# Fitting a helical minibinder to a ribonuclease P protein

How do you grip a surface that is both greasy and highly charged? Our target, the protein component of ribonuclease P from Chloroflexota, poses that problem. Its site has hydrophobic side chains on a sheet, with arginines and lysines nearby, and covering the former risks stripping water from the latter.

Here is the target: MLRLTSAADFERVQREGRSHAHPLVVLIACRRSAGPREQDVPAFGPPTRCGFAAGKSVGTAVARNRAKRLLREAVRKRAPQLASGWDLIFIARAPLAKVKLGQAQQAVDNLLRRTNVVSSDETGRTDRL

And here is the starting binder, 78 residues in three helices: NEESEEDEEEERMVERLSLGMALRLEEDARNGRATKRYVESVKSALRDTLGEEYYRILLPMINSVVAEVLARRAAEAQ

Co-folded model of the target and the binder:
């Protein structure tokens, strides 16, 4: 799972991203479009990158770090199913620090379905995921 | 204290992302790209992610956007 770390890329997601909220987490999704063509990009497009954040509304540094670790693990489990070509930022909401991984996973799965970031099989119908 | 400085930097990043969310919400609503579900979903999150001070400042704009989208839906149902 590639990580989104550049300040310039965060600023672009801030300007151009679309937001999707779940009670536990916000997802901001931005297409990695068509800037200068990447000569070395694999044939299936640029890889999707993920960033994670937790503000003071989540709580102490310990709580914020736990919330971010929950999100990273939940997204990592779905990384093989992510479509290429996205920059994604997951922002923990206050309740996330107090839940188990299973709840964090359900929240991430909900957001990924709603944003069309998860690949669909267009040639064999949806049964071939 | 280095941990405190990293926490403040992350908080500023979350605030900037949240301000972008709010401004995008207004733009999308004005350009007809926002559904009721989208607008309400983003509004519900902004209180957490903007923090109390910025949310209070932006709340009139957020409420205006929500009202505009609801009015458009009501007009379309007629």
């Amino acid at each position: 799972m590639l990580r989104l770390t550049s300040a310039a890329d965060f600023e672009r997601v801030q300007r151009e991203g679309r937001s999707h909220a779940h009670p536990l987490v916000v997802l901001i999704a931005c297409r990695r479009s068509a800037g200068p063509r990447e000569q070395d990009v694999p044939a299936f497009g640029p890889p999707t990158r993920c960033g994670f954040a937790a503000g003071k509304s989540v709580g102490t540094a310990v709580a914020r770090n736990r919330a971010k670790r929950l999100l990273r693990e939940a997204v990592r489990k779905r990384a093989p199913q992510l479509a290429s070509g996205w920059d994604l930022i997951f922002i923990a909401r206050a309740p996330l620090a107090k839940v188990k991984l299973g709840q964090a996973q359900q929240a991430v799965d909900n957001l990924l379905r709603r944003t069309n970031v998860v690949s669909s099989d267009e040639t064999g119908r949806t049964d071939r995921l | 204290n280095e941990e405190s400085e990293e926490d403040e930097e992350e908080e500023r990043m979350v605030e900037r992302l949240s301000l972008g969310m709010a401004l995008r919400l207004e733009e999308d609503a004005r350009n007809g790209r926002a559904t009721k579900r989208y607008v309400e979903s983003v509004k519900s999150a902004l209180r957490d992610t903007l923090g109390e001070e910025y949310y209070r400042i932006l709340l009139p704009m957020i409420n205006s956007v929500v009202a505009e989208v609801l009015a458009r839906r009501a007009a379309e149902a007629q």

All the structures and effects we discuss come from computation, and none has been measured. Each variant is built on the best design so far, which we call the reference, and compared with it. Mutations are always in the binder, and target residues are identified as such.

## Glutamate in place of Leu17 and Arg24, leucine in place of Ala45

Leu17 nestles among the target's Gln14, Ile28, Ile89 and Ile91. Arg24 hydrogen-bonds to the target backbone from Arg15 to Gly17, and Ala45 rests against target Arg93.

This variant scores far below the starting design. No reliable bound arrangement emerges. Burying a charge among isoleucines is a likely cause, though the other mutations may contribute.

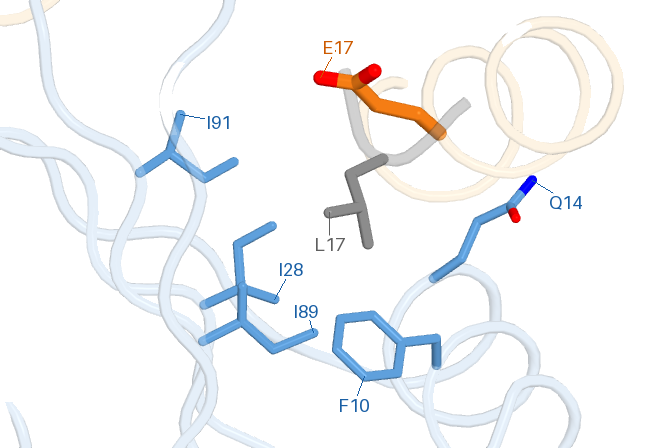
Glutamate (orange) in place of Leu17 (gray), overlaid on the earlier pose, with target Phe10, Gln14, Ile28, Ile89 and Ile91 in blue. Each close-up shows one of several predicted models, with close polar atoms joined by dashes; a bond that most other predictions lack is treated as absent in the text.

## Alanine in place of Ser18, leucine in place of Glu40, isoleucine in place of Thr49

Ser18 and Glu40 have no lasting partner on the target, while Thr49 grazes its Val26 and Ile91.

Together, these mutations are expected to enhance affinity, and we carry them forward. Ile49 lies against the target's Ile91 and Arg93, and its backbone hydrogen-bonds to target Ser57. Better hydrophobic coverage may explain the gain, but we cannot credit one mutation alone.

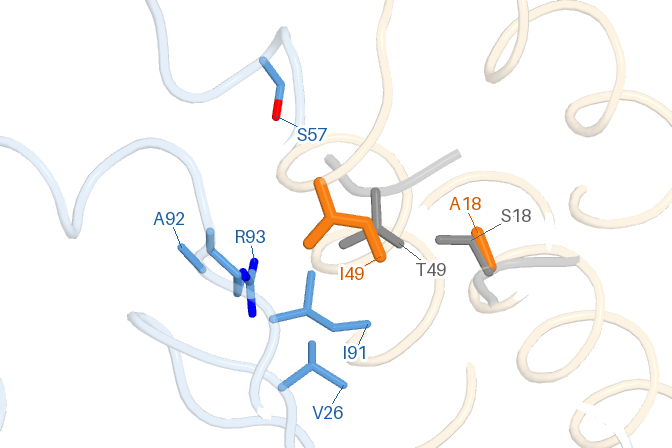
Isoleucine in place of Thr49 and alanine in place of Ser18, with target Val26, Ser57, Ile91 and Arg93.

## Glutamate in place of Arg73

Arg73, on the third helix, makes no sustained contact with the target.

Reversing its charge leaves predicted affinity about the same, so the reference stands. The glutamate finds no partner either, which suggests that adding negative charge away from the interface does little.

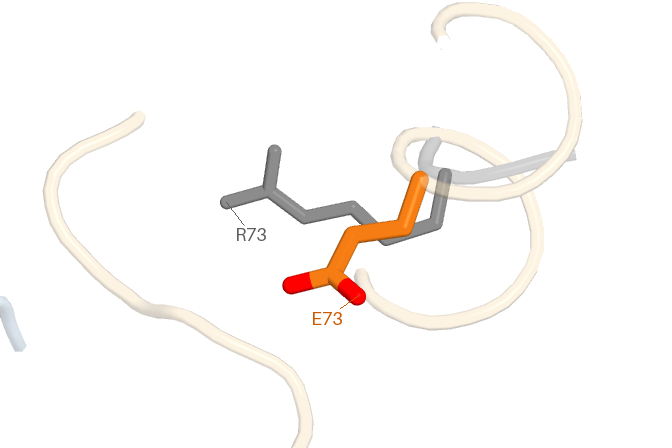
Glutamate in place of Arg73, with the old binder overlaid on the new pose and no target residue close enough to draw.

## Alanine in place of Asp7, leucine in place of Glu11, phenylalanine in place of Arg24, valine in place of Ser44

Asp7 forms a salt bridge with target Arg64. Glu11 and Arg24 hydrogen-bond to the target backbone at Lys56 and Arg15, respectively, and Ser44 bonds to target Arg93.

The set is computed to be strongly unfavorable. Leu11 now leans on the target's Lys56 and Arg64, and Phe24 on its Glu16 and Gly17. Apparently such nonpolar contact cannot repay the lost salt bridge and hydrogen bonds.

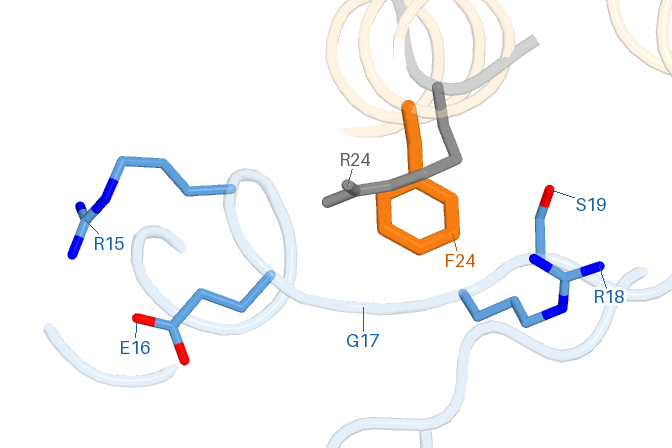
Phenylalanine in place of Arg24, with the target stretch from Arg15 to Ser19.

## Threonine in place of Ser4, alanine in place of Leu25, leucine in place of Arg33

Ser4 and Leu25 belong to the first helix and Arg33 to the following loop. None steadily engages the target.

This combination is expected to hurt considerably. Leu33 only brushes target Arg18, while Glu11 and Ser44 lose their hydrogen bonds to the target. Contacts at the mutated positions do not explain this; perhaps Leu25 supports the binder's own fold.

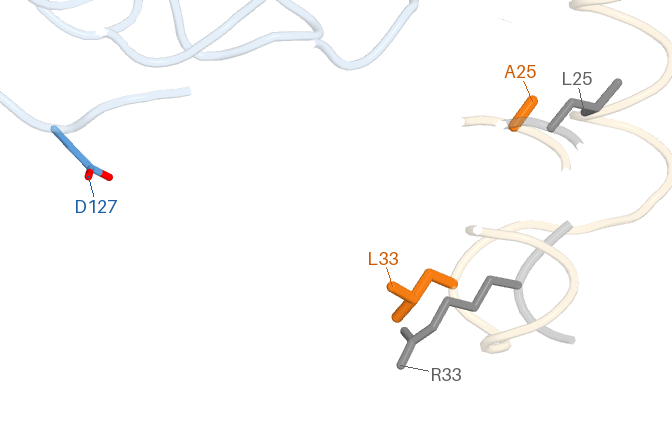
Leucine in place of Arg33 and alanine in place of Leu25, with target Asp127.

## Proline in place of Glu11, tyrosine in place of Val14, serine in place of Met21

Glu11 holds the backbone of target Lys56, and Val14 lightly touches the target's Ala53 to Gly55 and Ile91. Met21 covers target Ser19, Val26 and Ile28.

The variant scores far below the reference, and no convincing complex is predicted. Each mutation is suspect: proline can disrupt the helix, tyrosine may crowd the target loop, and serine gives up hydrophobic bulk.

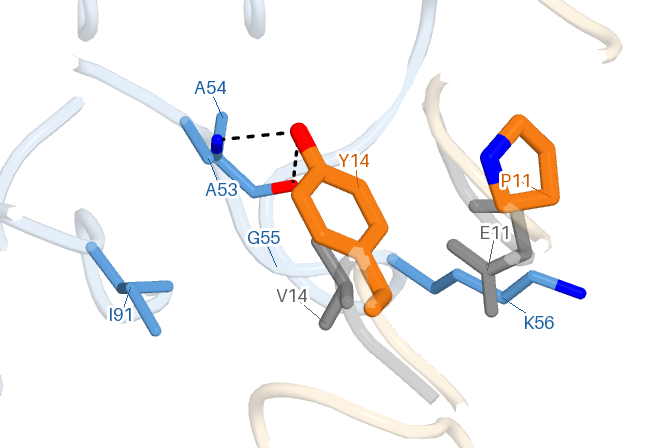
Tyrosine in place of Val14 and proline in place of Glu11, with target Ala53 to Lys56 and Ile91.

## Aspartate in place of Glu11, glutamate in place of Arg37, isoleucine in place of Ala45

Recall that Glu11 reaches target Lys56 and Ala45 sits against target Arg93. Arg37 has no regular partner.

These mutations are expected to reduce affinity sharply. Asp11 pairs with target Arg64, Ile45 meets target Val26, and the binder shifts. Asp7 loses its salt bridge, and Glu10 its hydrogen bond to target Ala54. The shorter acid or the bulkier isoleucine may pull the helices out of alignment.

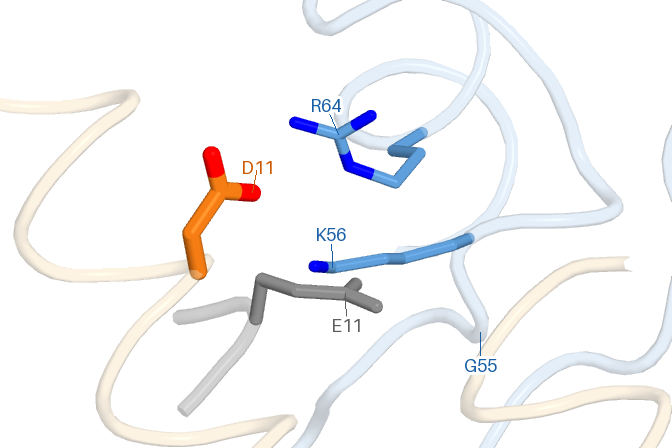
Aspartate in place of Glu11, with target Gly55, Lys56 and Arg64.

## Alanine in place of Arg72

Arg72 is another third-helix residue without a persistent target contact.

Trimming it is computed to be unfavorable. Ala72 also stays off the target, but Asp48 loses a backbone hydrogen bond with target Ala94, and Ile49 trades target Arg93 for Val26. The effect is presumably indirect, and its cause is unclear.

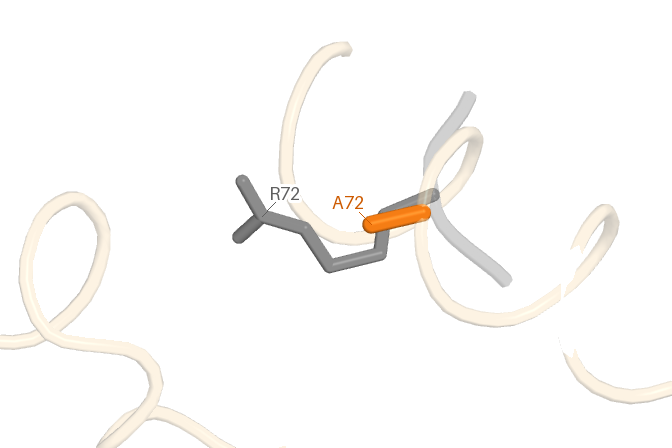
Alanine in place of Arg72, with no target residue near enough to show.

## Alanine in place of Gly51

Gly51 lies in the loop after the second helix, with no consistent hold on the target.

The added methyl group is expected to help, and it joins the reference. Ala51 only skims target Ser57, which hardly explains the gain. Because alanine allows fewer backbone conformations than glycine, it may steady the loop.

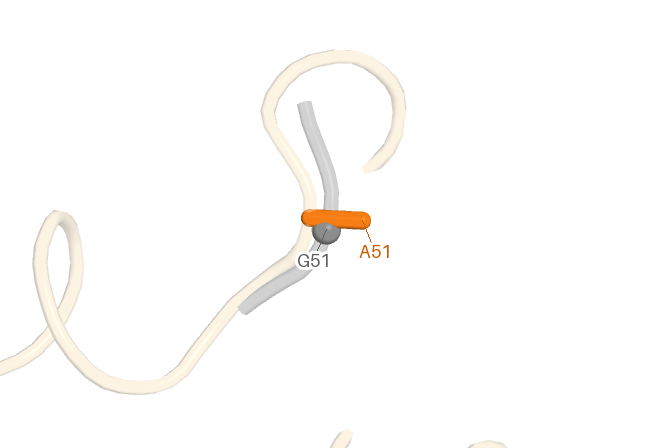
Alanine in place of Gly51, with no target residue within drawing range.

## Alanine in place of Asp7, aspartate in place of Glu10, methionine in place of Ala45

Asp7 pairs with target Arg64, and Ala45 contacts target Arg93. Glu10 does two jobs, bridging to the target's Lys68 and hydrogen-bonding to its Ala54 backbone.

The result scores well below the reference. Asp10 keeps its salt bridge but misses the backbone, and Ala7 has no charge to offer. Met45 spreads over target Ser19, Ala21 and Val26, while Met21 loses that valine. Lost polar contacts and crowding could both matter.

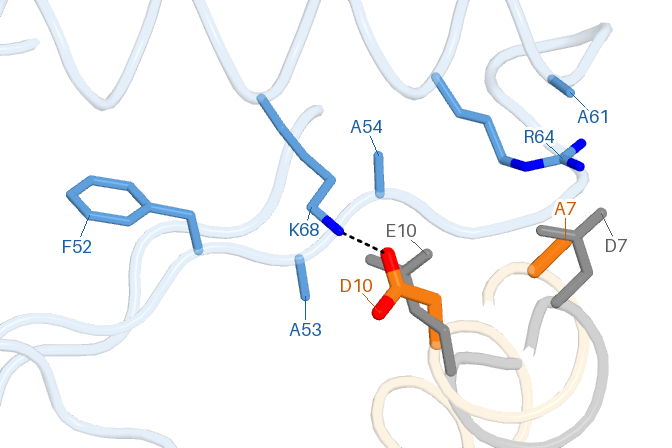
Aspartate in place of Glu10 and alanine in place of Asp7, with target Ala54, Arg64 and Lys68.

## Proline in place of Glu10, asparagine in place of Arg16, tryptophan in place of Asp28, glutamine in place of Ser44

Glu10 holds target Ala54 and Lys68, and Asp28 pairs with target Arg18. The Arg16 backbone bonds to target Gln14, and Ser44 to target Arg93.

We expect this set to reduce affinity greatly. Asn16 and Gln44 keep their backbone bonds, and Trp28 rests on target Arg18. Pro10, however, disengages, and neighboring Asp7, Glu8 and Glu11 lose polar contacts, suggesting that proline distorts this acidic stretch of helix.

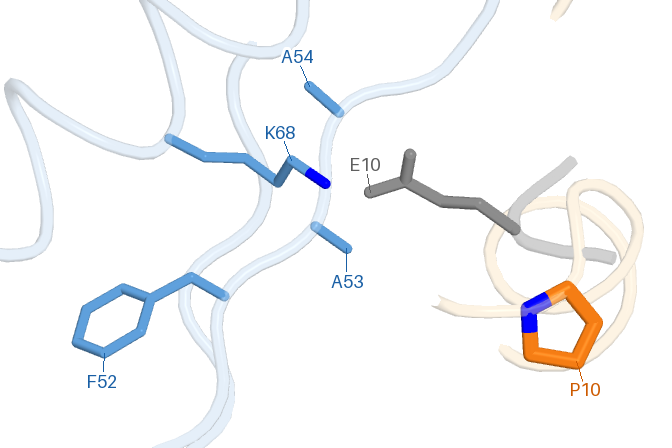
Proline in place of Glu10, with target Phe52, Ala53, Ala54 and Lys68.

## Lysine in place of Glu8, glutamine in place of Glu11, serine in place of Asp28

Glu8 and Asp28 form salt bridges with the target's Lys56 and Arg18, respectively, while Glu11 bonds to that lysine's backbone.

Replacing these acids is expected to hurt. Gln11 preserves the hydrogen bond, but both salt bridges disappear. The combined shift toward positive charge probably suits this basic surface poorly.

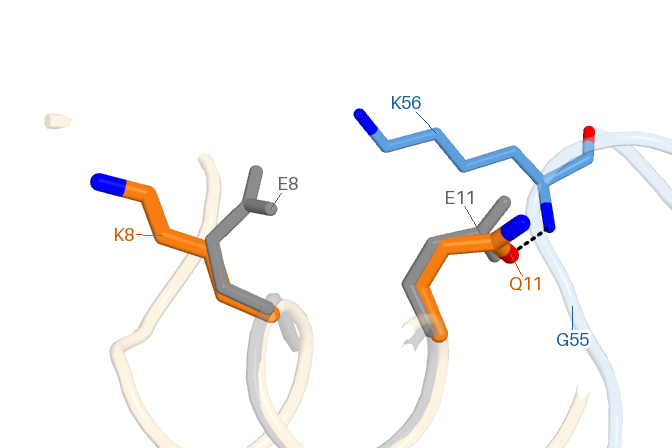
Glutamine in place of Glu11 and lysine in place of Glu8, with target Gly55 and Lys56.

## Leucine in place of Arg33

We have seen this loop mutation in company, and now it comes alone. Arg33 has no stable target contact.

The variant scores level with the reference and is not kept. Leu33 gains no partner, and the Glu8 salt bridge drops out without evident cost. The earlier loss therefore more likely involves position 25 or 4.

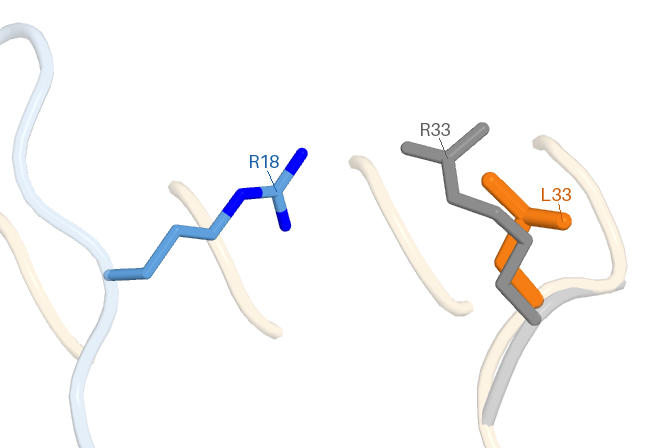
Leucine in place of Arg33, with target Arg18.

## Leucine in place of Met13, alanine in place of Arg16, lysine in place of Arg24, tryptophan in place of Asp28

Met13 touches target Phe10, and the Arg16 backbone bonds to target Gln14. Arg24 grips the target backbone from Arg15 to Gly17, close to the positive target Arg18, which pairs with Asp28.

Predicted affinity hardly moves, and we keep the reference. Leu13 and Ala16 preserve the old contacts, while Lys24 loses the hydrogen bonds. Trp28 lies against target Arg18, and Tyr38 gains hydrogen bonds to target Ser19, so gains may offset losses.

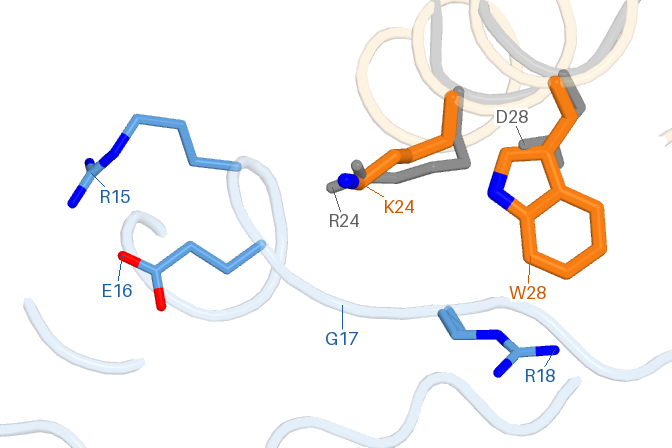
Lysine in place of Arg24 and tryptophan in place of Asp28, with target Arg15 to Arg18.

## Valine in place of Ala22, methionine in place of Val42, phenylalanine in place of Tyr55, glutamine in place of Arg73

Of these residues, only Val42 on the second helix reaches the target, just brushing its Ser19.

The combination is computed to be favorable and becomes the reference. Met42 settles against target Ala21, and Tyr38 bonds to the backbone of target Ser19. The longer side chain may fill a gap beside this strand, although the other mutations could contribute through the binder's fold.

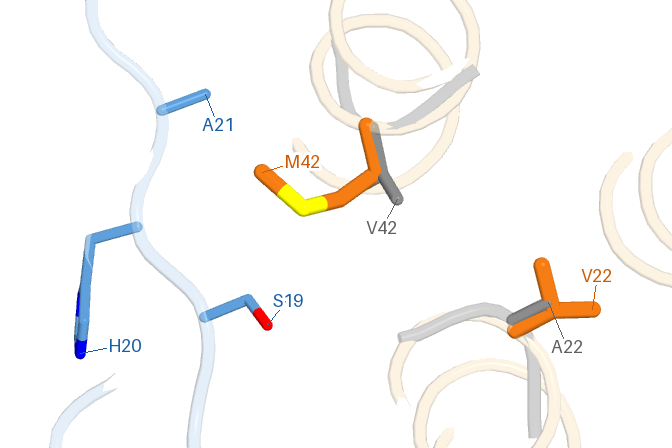
Methionine in place of Val42 and valine in place of Ala22, with target Ser19, His20 and Ala21.

## Isoleucine in place of Met13

Met13 sits on the first helix, against the target's Phe10.

The swap is expected neither to help nor to hurt, so methionine stays. Ile13 makes the same contact, suggesting that hydrophobic side chains of similar size serve equally here.

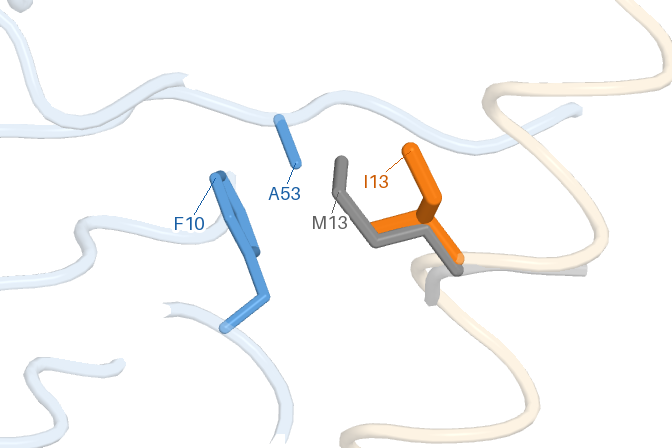
Isoleucine in place of Met13, with target Phe10 and Ala53.

## Tyrosine in place of Asp7 and Glu10, valine in place of Met13, aspartate in place of Ala45

The two acids pair with the target's Arg64 and Lys68, while Met13 and Ala45 touch its Phe10 and Arg93.

This variant scores far below the reference and cannot be placed on the target with confidence. Plausibly, the tyrosines sacrifice both salt bridges while aspartate brings charge too near the hydrophobic sheet.

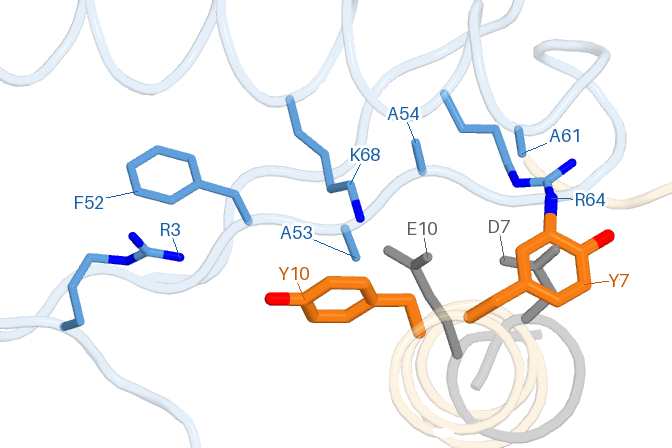
Tyrosine in place of Glu10 and Asp7, with target residues including Ala54, Arg64 and Lys68.

## What this target asks of a binder

The best design overall has this sequence: NEESEEDEEEERMVERLALGMVLRLEEDARNGRATKRYVLSMKSALRDILAEEYFRILLPMINSVVAEVLARQAAEAQ

It carries forward Ala18, Leu40 and Ile49, then Ala51, then Val22, Met42, Phe55 and Gln73. It scores far above the start, and its interface is predicted with confidence.

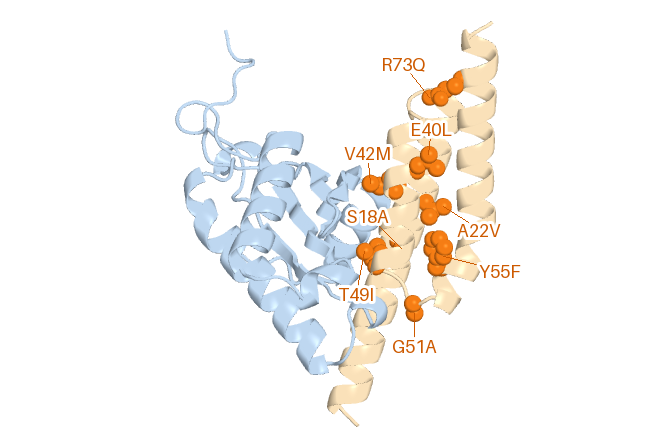
The final complex, with the target pale blue, the binder pale orange and side chains that differ from the start as orange spheres.

The predictions favor a hydrophobic center, with Leu17, Met21 and Ile49 covering the target's Val26, Ile28, Ile89 and Ile91, and Met42 reaching its Ala21. Binder position 13 accepts methionine, leucine or isoleucine. Position 45 appears to prefer alanine, although every replacement there comes with other mutations.

Around that center, they favor well-placed acids: Asp7 facing target Arg64, and Glu10 and Glu11 long enough to reach the target backbone at Ala54 and Lys56. Ser44 and Asp48 engage target Arg93. Positions 24 and 28 allow some freedom, since lysine and tryptophan are tolerated there in combination.

The predictions argue against charge in the hydrophobic center, proline in the first helix, and wholesale exchange of polar contacts for greasy ones. They also favor alanine at 51 and arginine at 72, so even residues with little or no target contact deserve care.